Scientist: The target is a DUF695 domain-containing protein from Pseudomonadota, possibly just one domain of it, and the binder is a 63-residue minibinder.

Target sequence: MEREILTYPISTEQMNDELSFMVEYFLNKGIEKCSLLFGFAWGNDYYPGNEWFDEEIELKKLVQKVRDVEASGTGALGRDDLFIKIAGLEFRFCNDSDMHIYFSKHNKDIEFFYSRWKQQGYQPAEWLKNQEKGPGERVGNPPEK

Starting binder: NEEIIRKLRAKLEIVKVEYDAARAAIEAAGIDGYHELMHKKNEVKTVYYDTQKALSKAIREAR

This is the structural model for those sequences.
């Protein structure tokens, strides 16, 4: 996926709200499954033997799965990475309290989440790889501001 | 298959150094330039995770 929107850091409460919202949003669109990676990245606390793999999970079980992991003490949303692939998108709830969505083609889902993130005050931006590159072209400005 | 595992472990070491450098740049910059620095950090993180999953798969298949 070649395109990306991302946020400034948000609170743990906000990140939990965004996880729940994402789940509800896609359930309402009839999406039933997602791919889950507990990246708890650099600590490797979740995957025994440091043997990482993507898990397929029913979307309706995702929030409870995250709560179970948090209750076990192996990680926490906002402190550790959670990567979700769903509906051709990849959502990242990151260990520095930022969020990302990776996508290939702009669509109504990206439009919706960007607008939501802006309304919530997360200061979203789209990062375009071509901002800094083109044949013989000077790179445009970095993300606004 | 031991050669594949060895190469992936070496790649992980290199990418970890790059990731640590990217994180340090964010801590040094604070809020200004956050989007650019966070984007760069996440690009390195993608390489790290892809490499780690490939290593994990190679280890499982060697059993």
């Amino acid at each position: 996926m070649e395109r990306e929107i991302l946020t400034y850091p948000i609170s743990t409460e906000q990140m939990n709200d965004e996880l729940s919202f994402m789940v509800e949003y896609f359930l309402n669109k009839g999406i039933e499954k997602c791919s889950l990676l507990f990246g708890f990245a650099w600590g490797n606390d979740y995957y025994p033997g440091n043997e990482w793999f993507d898990e397929e999970i029913e979307l309706k079980k995702l929030v409870q799965k995250v709560r179970d992991v948090e209750a076990s003490g192996t990680g926490a949303l906002g402190r550790d990475d959670l990567f979700i692939k769903i509906a051709g998108l990849e959502f990242r709830f990151c260990n520095d309290s930022d969020m990302h969505i990776y996508f290939s083609k702009h669509n109504k889902d990206i439009e919706f989440f960007y607008s939501r993130w802006k309304q919530q005050g997360y200061q979203p931006a789209e990062w375009l790889k071509n901002q800094e590159k083109g044949p013989g072209e000077r790179v445009g400005n970095p993300p606004e501001k | 298959n031991e050669e594949i595992i060895r190469k992936l472990r070496a790649k992980l070491e290199i990418v970890k150094v790059e990731y640590d450098a990217a994180r340090a740049a964010i801590e040094a910059a604070g809020i200004d330039g956050y989007h650019e620095l966070m984007h760069k950090k996440n690009e390195v993180k993608t390489v790290y995770y892809d490499t780690q999953k490939a290593l994990s798969k190679a280890i499982r298949e060697a059993r």

What does the site look like?

Colleague: The target's strands present nonpolar residues such as L6, L37 and F83 among charged ones such as E4, D81, R92 and D98. Its loops add the aromatic Y8, W52 and W127 and the acidic E51, D54 and D96. The binder meets this surface mostly through helix 2. All structures and outcomes here are model predictions, untested by experiment.

Scientist: Each mutant is compared with the running best, initially the starting binder. What does I59->Y do?

Colleague: It performs about the same in silico. Late in helix 2, the isoleucine only grazes the target's E51, and tyrosine finds no lasting contact despite its size. I59 stays.

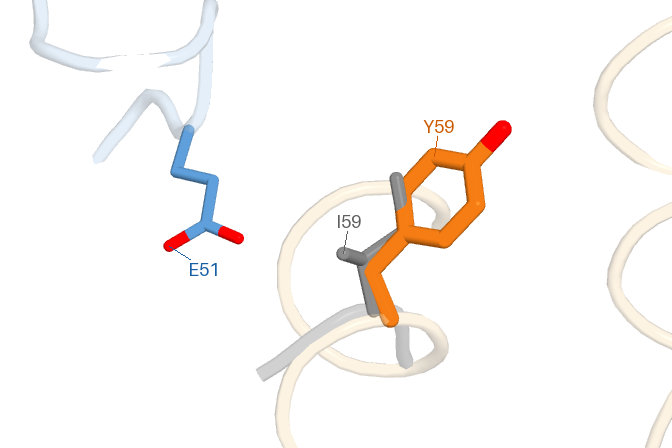
The binder's I59->Y replacement near the target's E51, with the old side chain gray, the new one orange and the target residue blue. The close-ups each come from a single predicted structure, whose polar contacts are dashed; the text goes by what most predictions agree on, which may be fewer bonds.

Scientist: And K53->Q, also in helix 2?

Colleague: The prediction is essentially unchanged, so K53 stays. Lysine lies against the target's L37 and W52 and forms a salt bridge with D54, but sits near the target's positive K85. Glutamine still touches L37 and hydrogen-bonds to D54. Relief from charge repulsion may offset losing the salt bridge and the W52 contact.

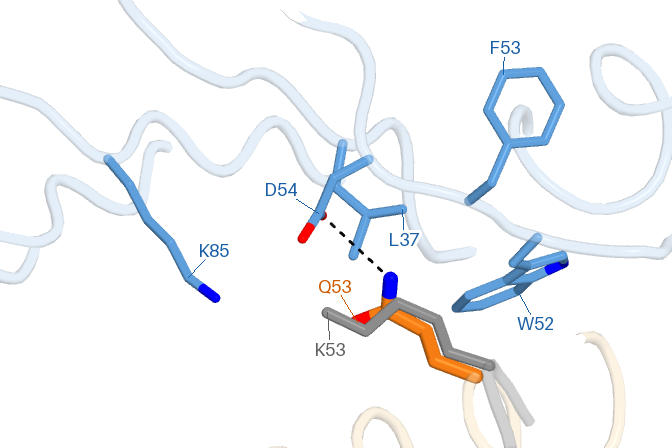
K53->Q with the target's L37, W52, D54 and K85.

Scientist: How does H39->F fare?

Colleague: It underperforms by a wide margin in silico and is dropped. This helix 2 histidine rests against the target's E4 and W127, hydrogen-bonding to both. Phenylalanine retains only the packing with W127, which suggests that a ring without polar atoms is insufficient here. The binder's H35 and N42 also lose hydrogen bonds, to the target's Q123 backbone and R92 respectively.

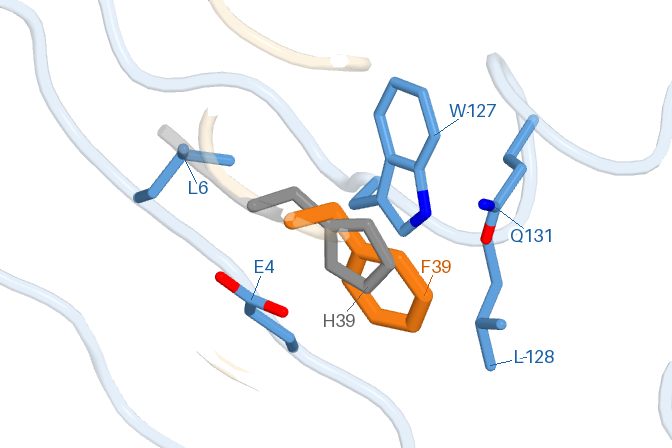
H39->F with the target's E4, L6 and W127.

Scientist: What about Y19->R, over in helix 1?

Colleague: That mutant is computed to be level with the running best. Tyrosine hydrogen-bonds to the target's N95, whereas arginine leans on the target's F40. The exchange seems roughly even, and Y19 remains.

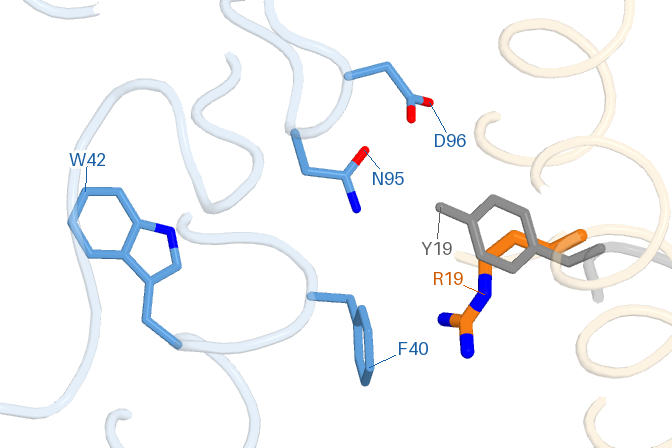
Y19->R with the target's F40, N95 and D96.

Scientist: Back in helix 2, what happens with T46->N?

Colleague: It underperforms in silico, so threonine is kept. Either residue hydrogen-bonds to the target's R92, but in the mutant the binder's N42 loses its backbone hydrogen bond to that arginine. The binder's H35 also trades the target's Q123 and A125 for V139. Accommodating asparagine may shift how the helix sits.

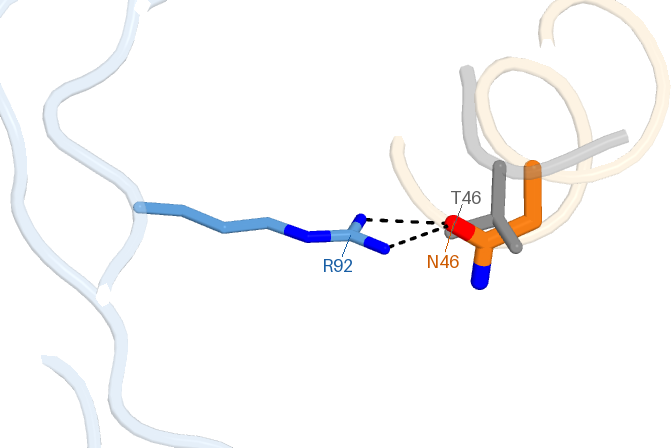
T46->N with the target's R92.

Scientist: And E36->L?

Colleague: There is no clear computed difference. Both side chains reach from helix 2 to the target's W127. In the mutant, the binder's H39 gives up its hydrogen bond to W127 and bonds to the target's backbone at L128 and Q131, perhaps in compensation. E36 stays.

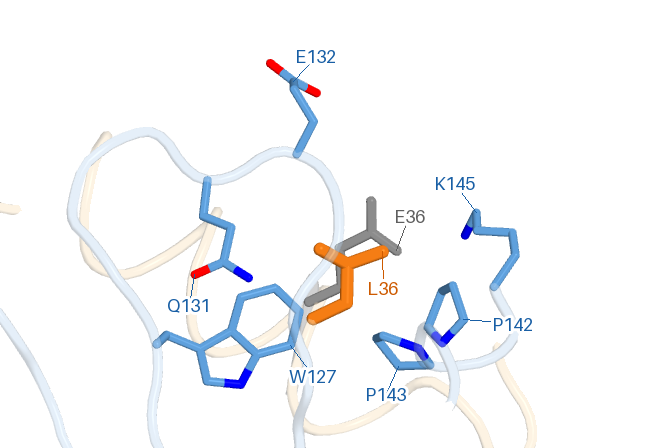
E36->L with the target's W127, Q131 and E132.

Scientist: What does K53->T give?

Colleague: A mutant that underperforms in silico and is set aside. Threonine makes no stable target contact, forfeiting lysine's interactions with L37, W52 and D54. Since neutral glutamine is tolerated, reach probably matters more than positive charge. Threonine's branched side chain also tends to suit helices less well.

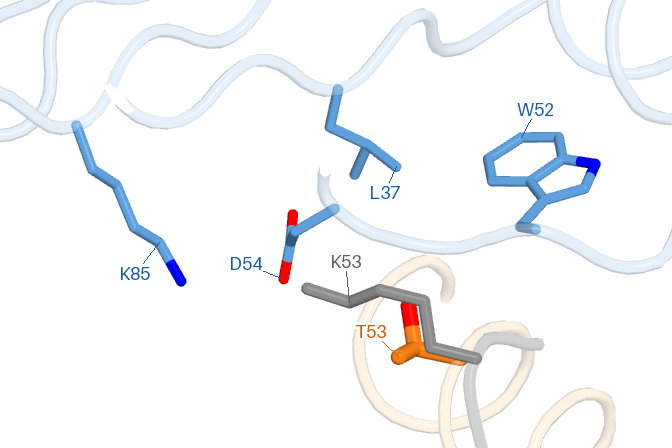
K53->T with the target's L37, W52, D54 and K85.

Scientist: How about Y34->W, at the start of helix 2?

Colleague: In silico, it underperforms. Tyrosine nestles against the target's Y8, P9 and D98, and tryptophan keeps only Y8 and P9. Farther along, the binder's N42 loses its hydrogen bonding to the target's R92. The larger ring may nudge the helix out of place. Y34 is retained.

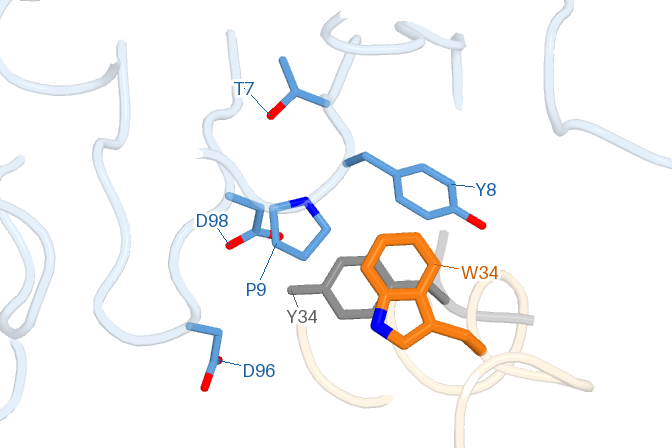
Y34->W with the target's Y8, P9 and D98.

Scientist: What is the result of H39->K?

Colleague: It underperforms in silico, though less severely than phenylalanine, and H39 stays. Lysine still lies against the target's E4 and W127, with a salt bridge to E4 in place of histidine's hydrogen bonds. The binder's H35 loses hold of the target's Q123 and A125. A polar link to E4 may help without reproducing histidine's geometry.

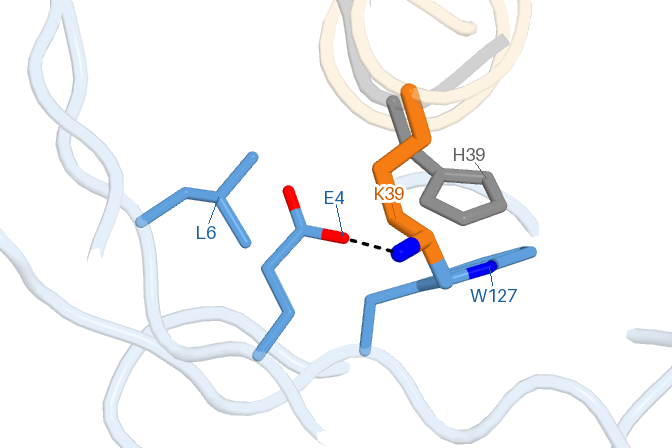
H39->K with the target's E4, L6 and W127.

Scientist: And next door, M38->Q?

Colleague: This one outperforms the starting binder in silico and becomes the running best. Methionine touches the target's L6, D96 and D98. Glutamine lets go of L6, stays against both aspartates and adds a hydrogen bond to D96. An amide that can donate hydrogen bonds plausibly suits this acidic patch better than a nonpolar chain of similar length.

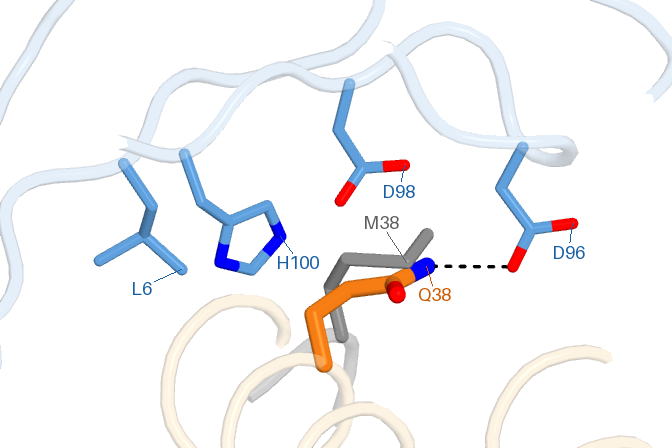
M38->Q with the target's L6, D96 and D98.

Scientist: With Q38 in place, what does A58->L do?

Colleague: It outperforms the running best in silico, so L58 is carried forward with Q38. Neither alanine nor leucine at this helix 2 position holds a contact with the target. The binder's K53 picks up packing against the target's L37, but the contacts offer no clear explanation. Leucine might improve the binder's internal packing.

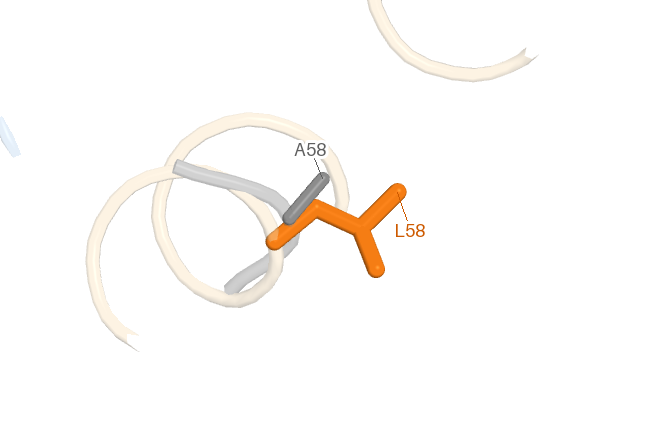
A58->L, with no target residue near enough to be drawn.

Scientist: What about G33->S, in the loop before helix 2?

Colleague: The mutant underperforms in silico, and glycine stays. Neither residue engages the target, so contacts don't account for it. Glycine can adopt backbone angles that strain other residues, and the loop may depend on that.

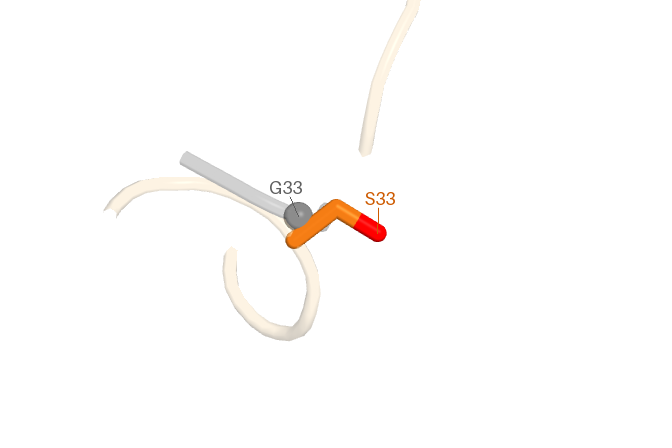
G33->S, with no target residue near enough to be drawn.

Scientist: Does the charge reversal K16->E matter?

Colleague: It comes out about even in silico. Lysine in helix 1 rests on the target's F40, while glutamate has no persistent partner, suggesting that this contact contributes little. The running best keeps K16.

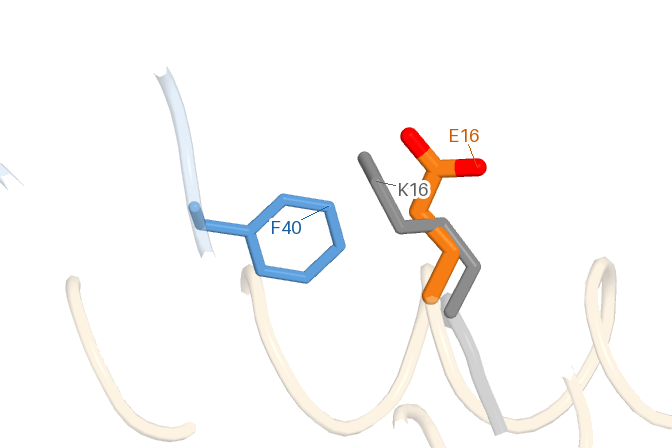
K16->E with the target's F40.

Scientist: How does S56->M compare?

Colleague: It underperforms sharply in silico and is discarded. Serine, in helix 2, fits against the target's E51 and W52 and hydrogen-bonds to the W52 backbone. Methionine keeps only E51, and the binder's K45 and K53 lose packing with the target's F83 and D54 respectively. New contacts, including a salt bridge from the binder's R60 to E51, don't rescue it. This close approach probably calls for a small hydrogen-bonding side chain.

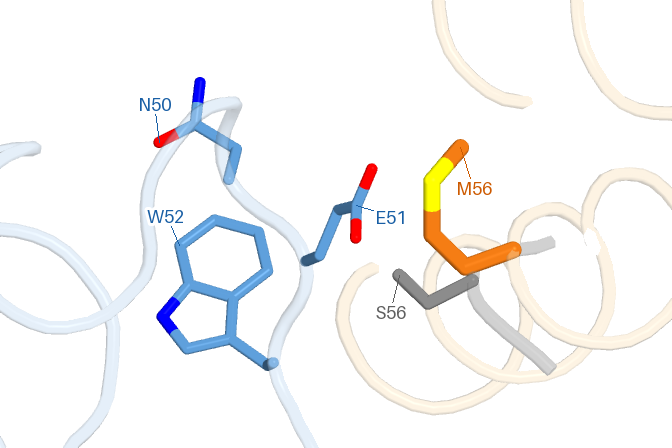
S56->M with the target's N50, E51 and W52.

Scientist: And H39->M?

Colleague: In silico it underperforms heavily, so histidine remains. Methionine preserves the packing against the target's E4 and W127 but none of the hydrogen bonding. Both nonpolar replacements here cost more than lysine does, which points to polar interactions as a major part of histidine's contribution.

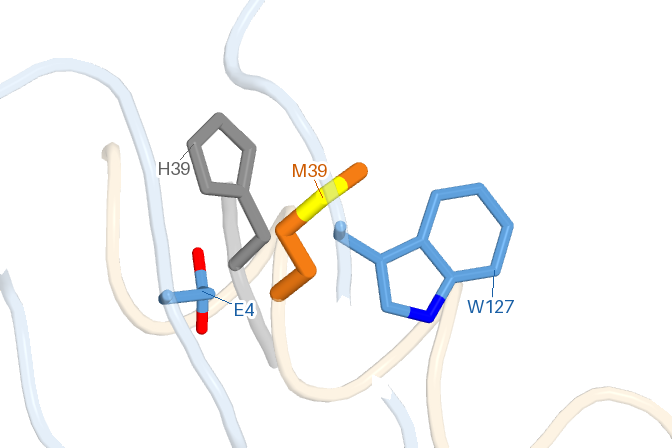
H39->M with the target's E4 and W127.

Scientist: What happens with E43->D?

Colleague: It roughly matches the running best in silico. Neither acid at this helix 2 position settles against the target. The binder's H35 regains a hydrogen bond to the target's Q123 backbone without evident benefit, and E43 stays.

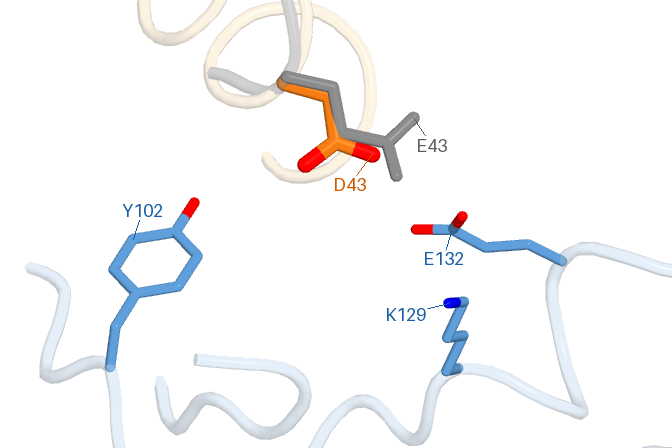
E43->D with the target's Y102, K129 and E132.

Scientist: And R60->M?

Colleague: That replacement underperforms in silico and isn't kept. Near the end of helix 2, arginine merely brushes the target's E51, W52 and F53, and methionine brushes only E51. The binder's Q52 gains a hydrogen bond to the target's N50 backbone, while the binder's K45 loses packing against the target's F83. Removing a positive charge near an acidic loop may be the cost, though such light contacts leave that uncertain.

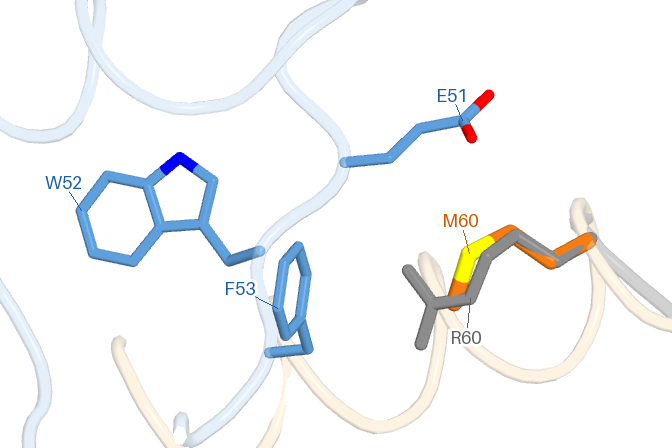
R60->M with the target's E51, W52 and F53.

Scientist: Which design is best overall?

Colleague: M38->Q/A58->L, which far outperforms the starting binder in silico and has a confidently predicted interface.

Final binder: NEEIIRKLRAKLEIVKVEYDAARAAIEAAGIDGYHELQHKKNEVKTVYYDTQKALSKLIREAR

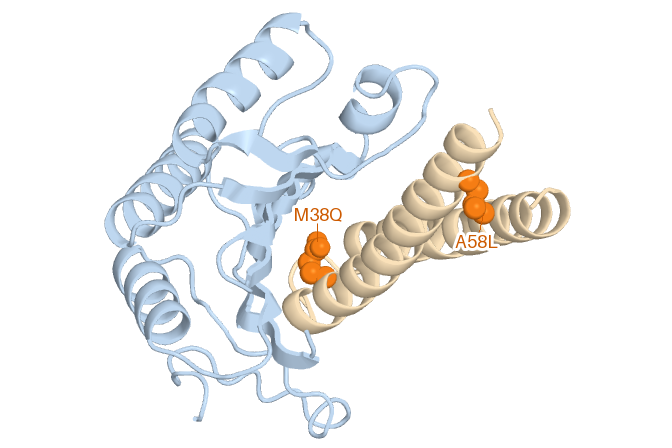
The whole final complex, with the target pale blue, the binder pale orange and the M38->Q/A58->L side chains as orange spheres.

Scientist: So what does this target want from a binder?

Colleague: The predictions favor a helix that places hydrogen-bonding groups precisely along the site. On the binder, that means histidine at 39 for the target's E4 and W127, a small serine at 56 for the W52 backbone, and glutamine at 38 for D96. They also favor tyrosine over tryptophan at 34, threonine over asparagine at 46, and a polar side chain at 53 long enough to reach the target's L37 and D54.

The modelled interface also rests on binder positions that no mutant probes. K41 and K45 form salt bridges with the target's D96 and D81 respectively, N42 hydrogen-bonds to its R92 and H100, and Y49 sits among its L37, F40, W52 and F83. Outside the main contacts, the predictions prefer glycine at binder position 33, leucine at 58 and arginine at 60, and are indifferent to the replacements tried at 16, 19, 36, 43 and 59. Above all, they argue against nonpolar side chains at 39 and a long nonpolar one at 56.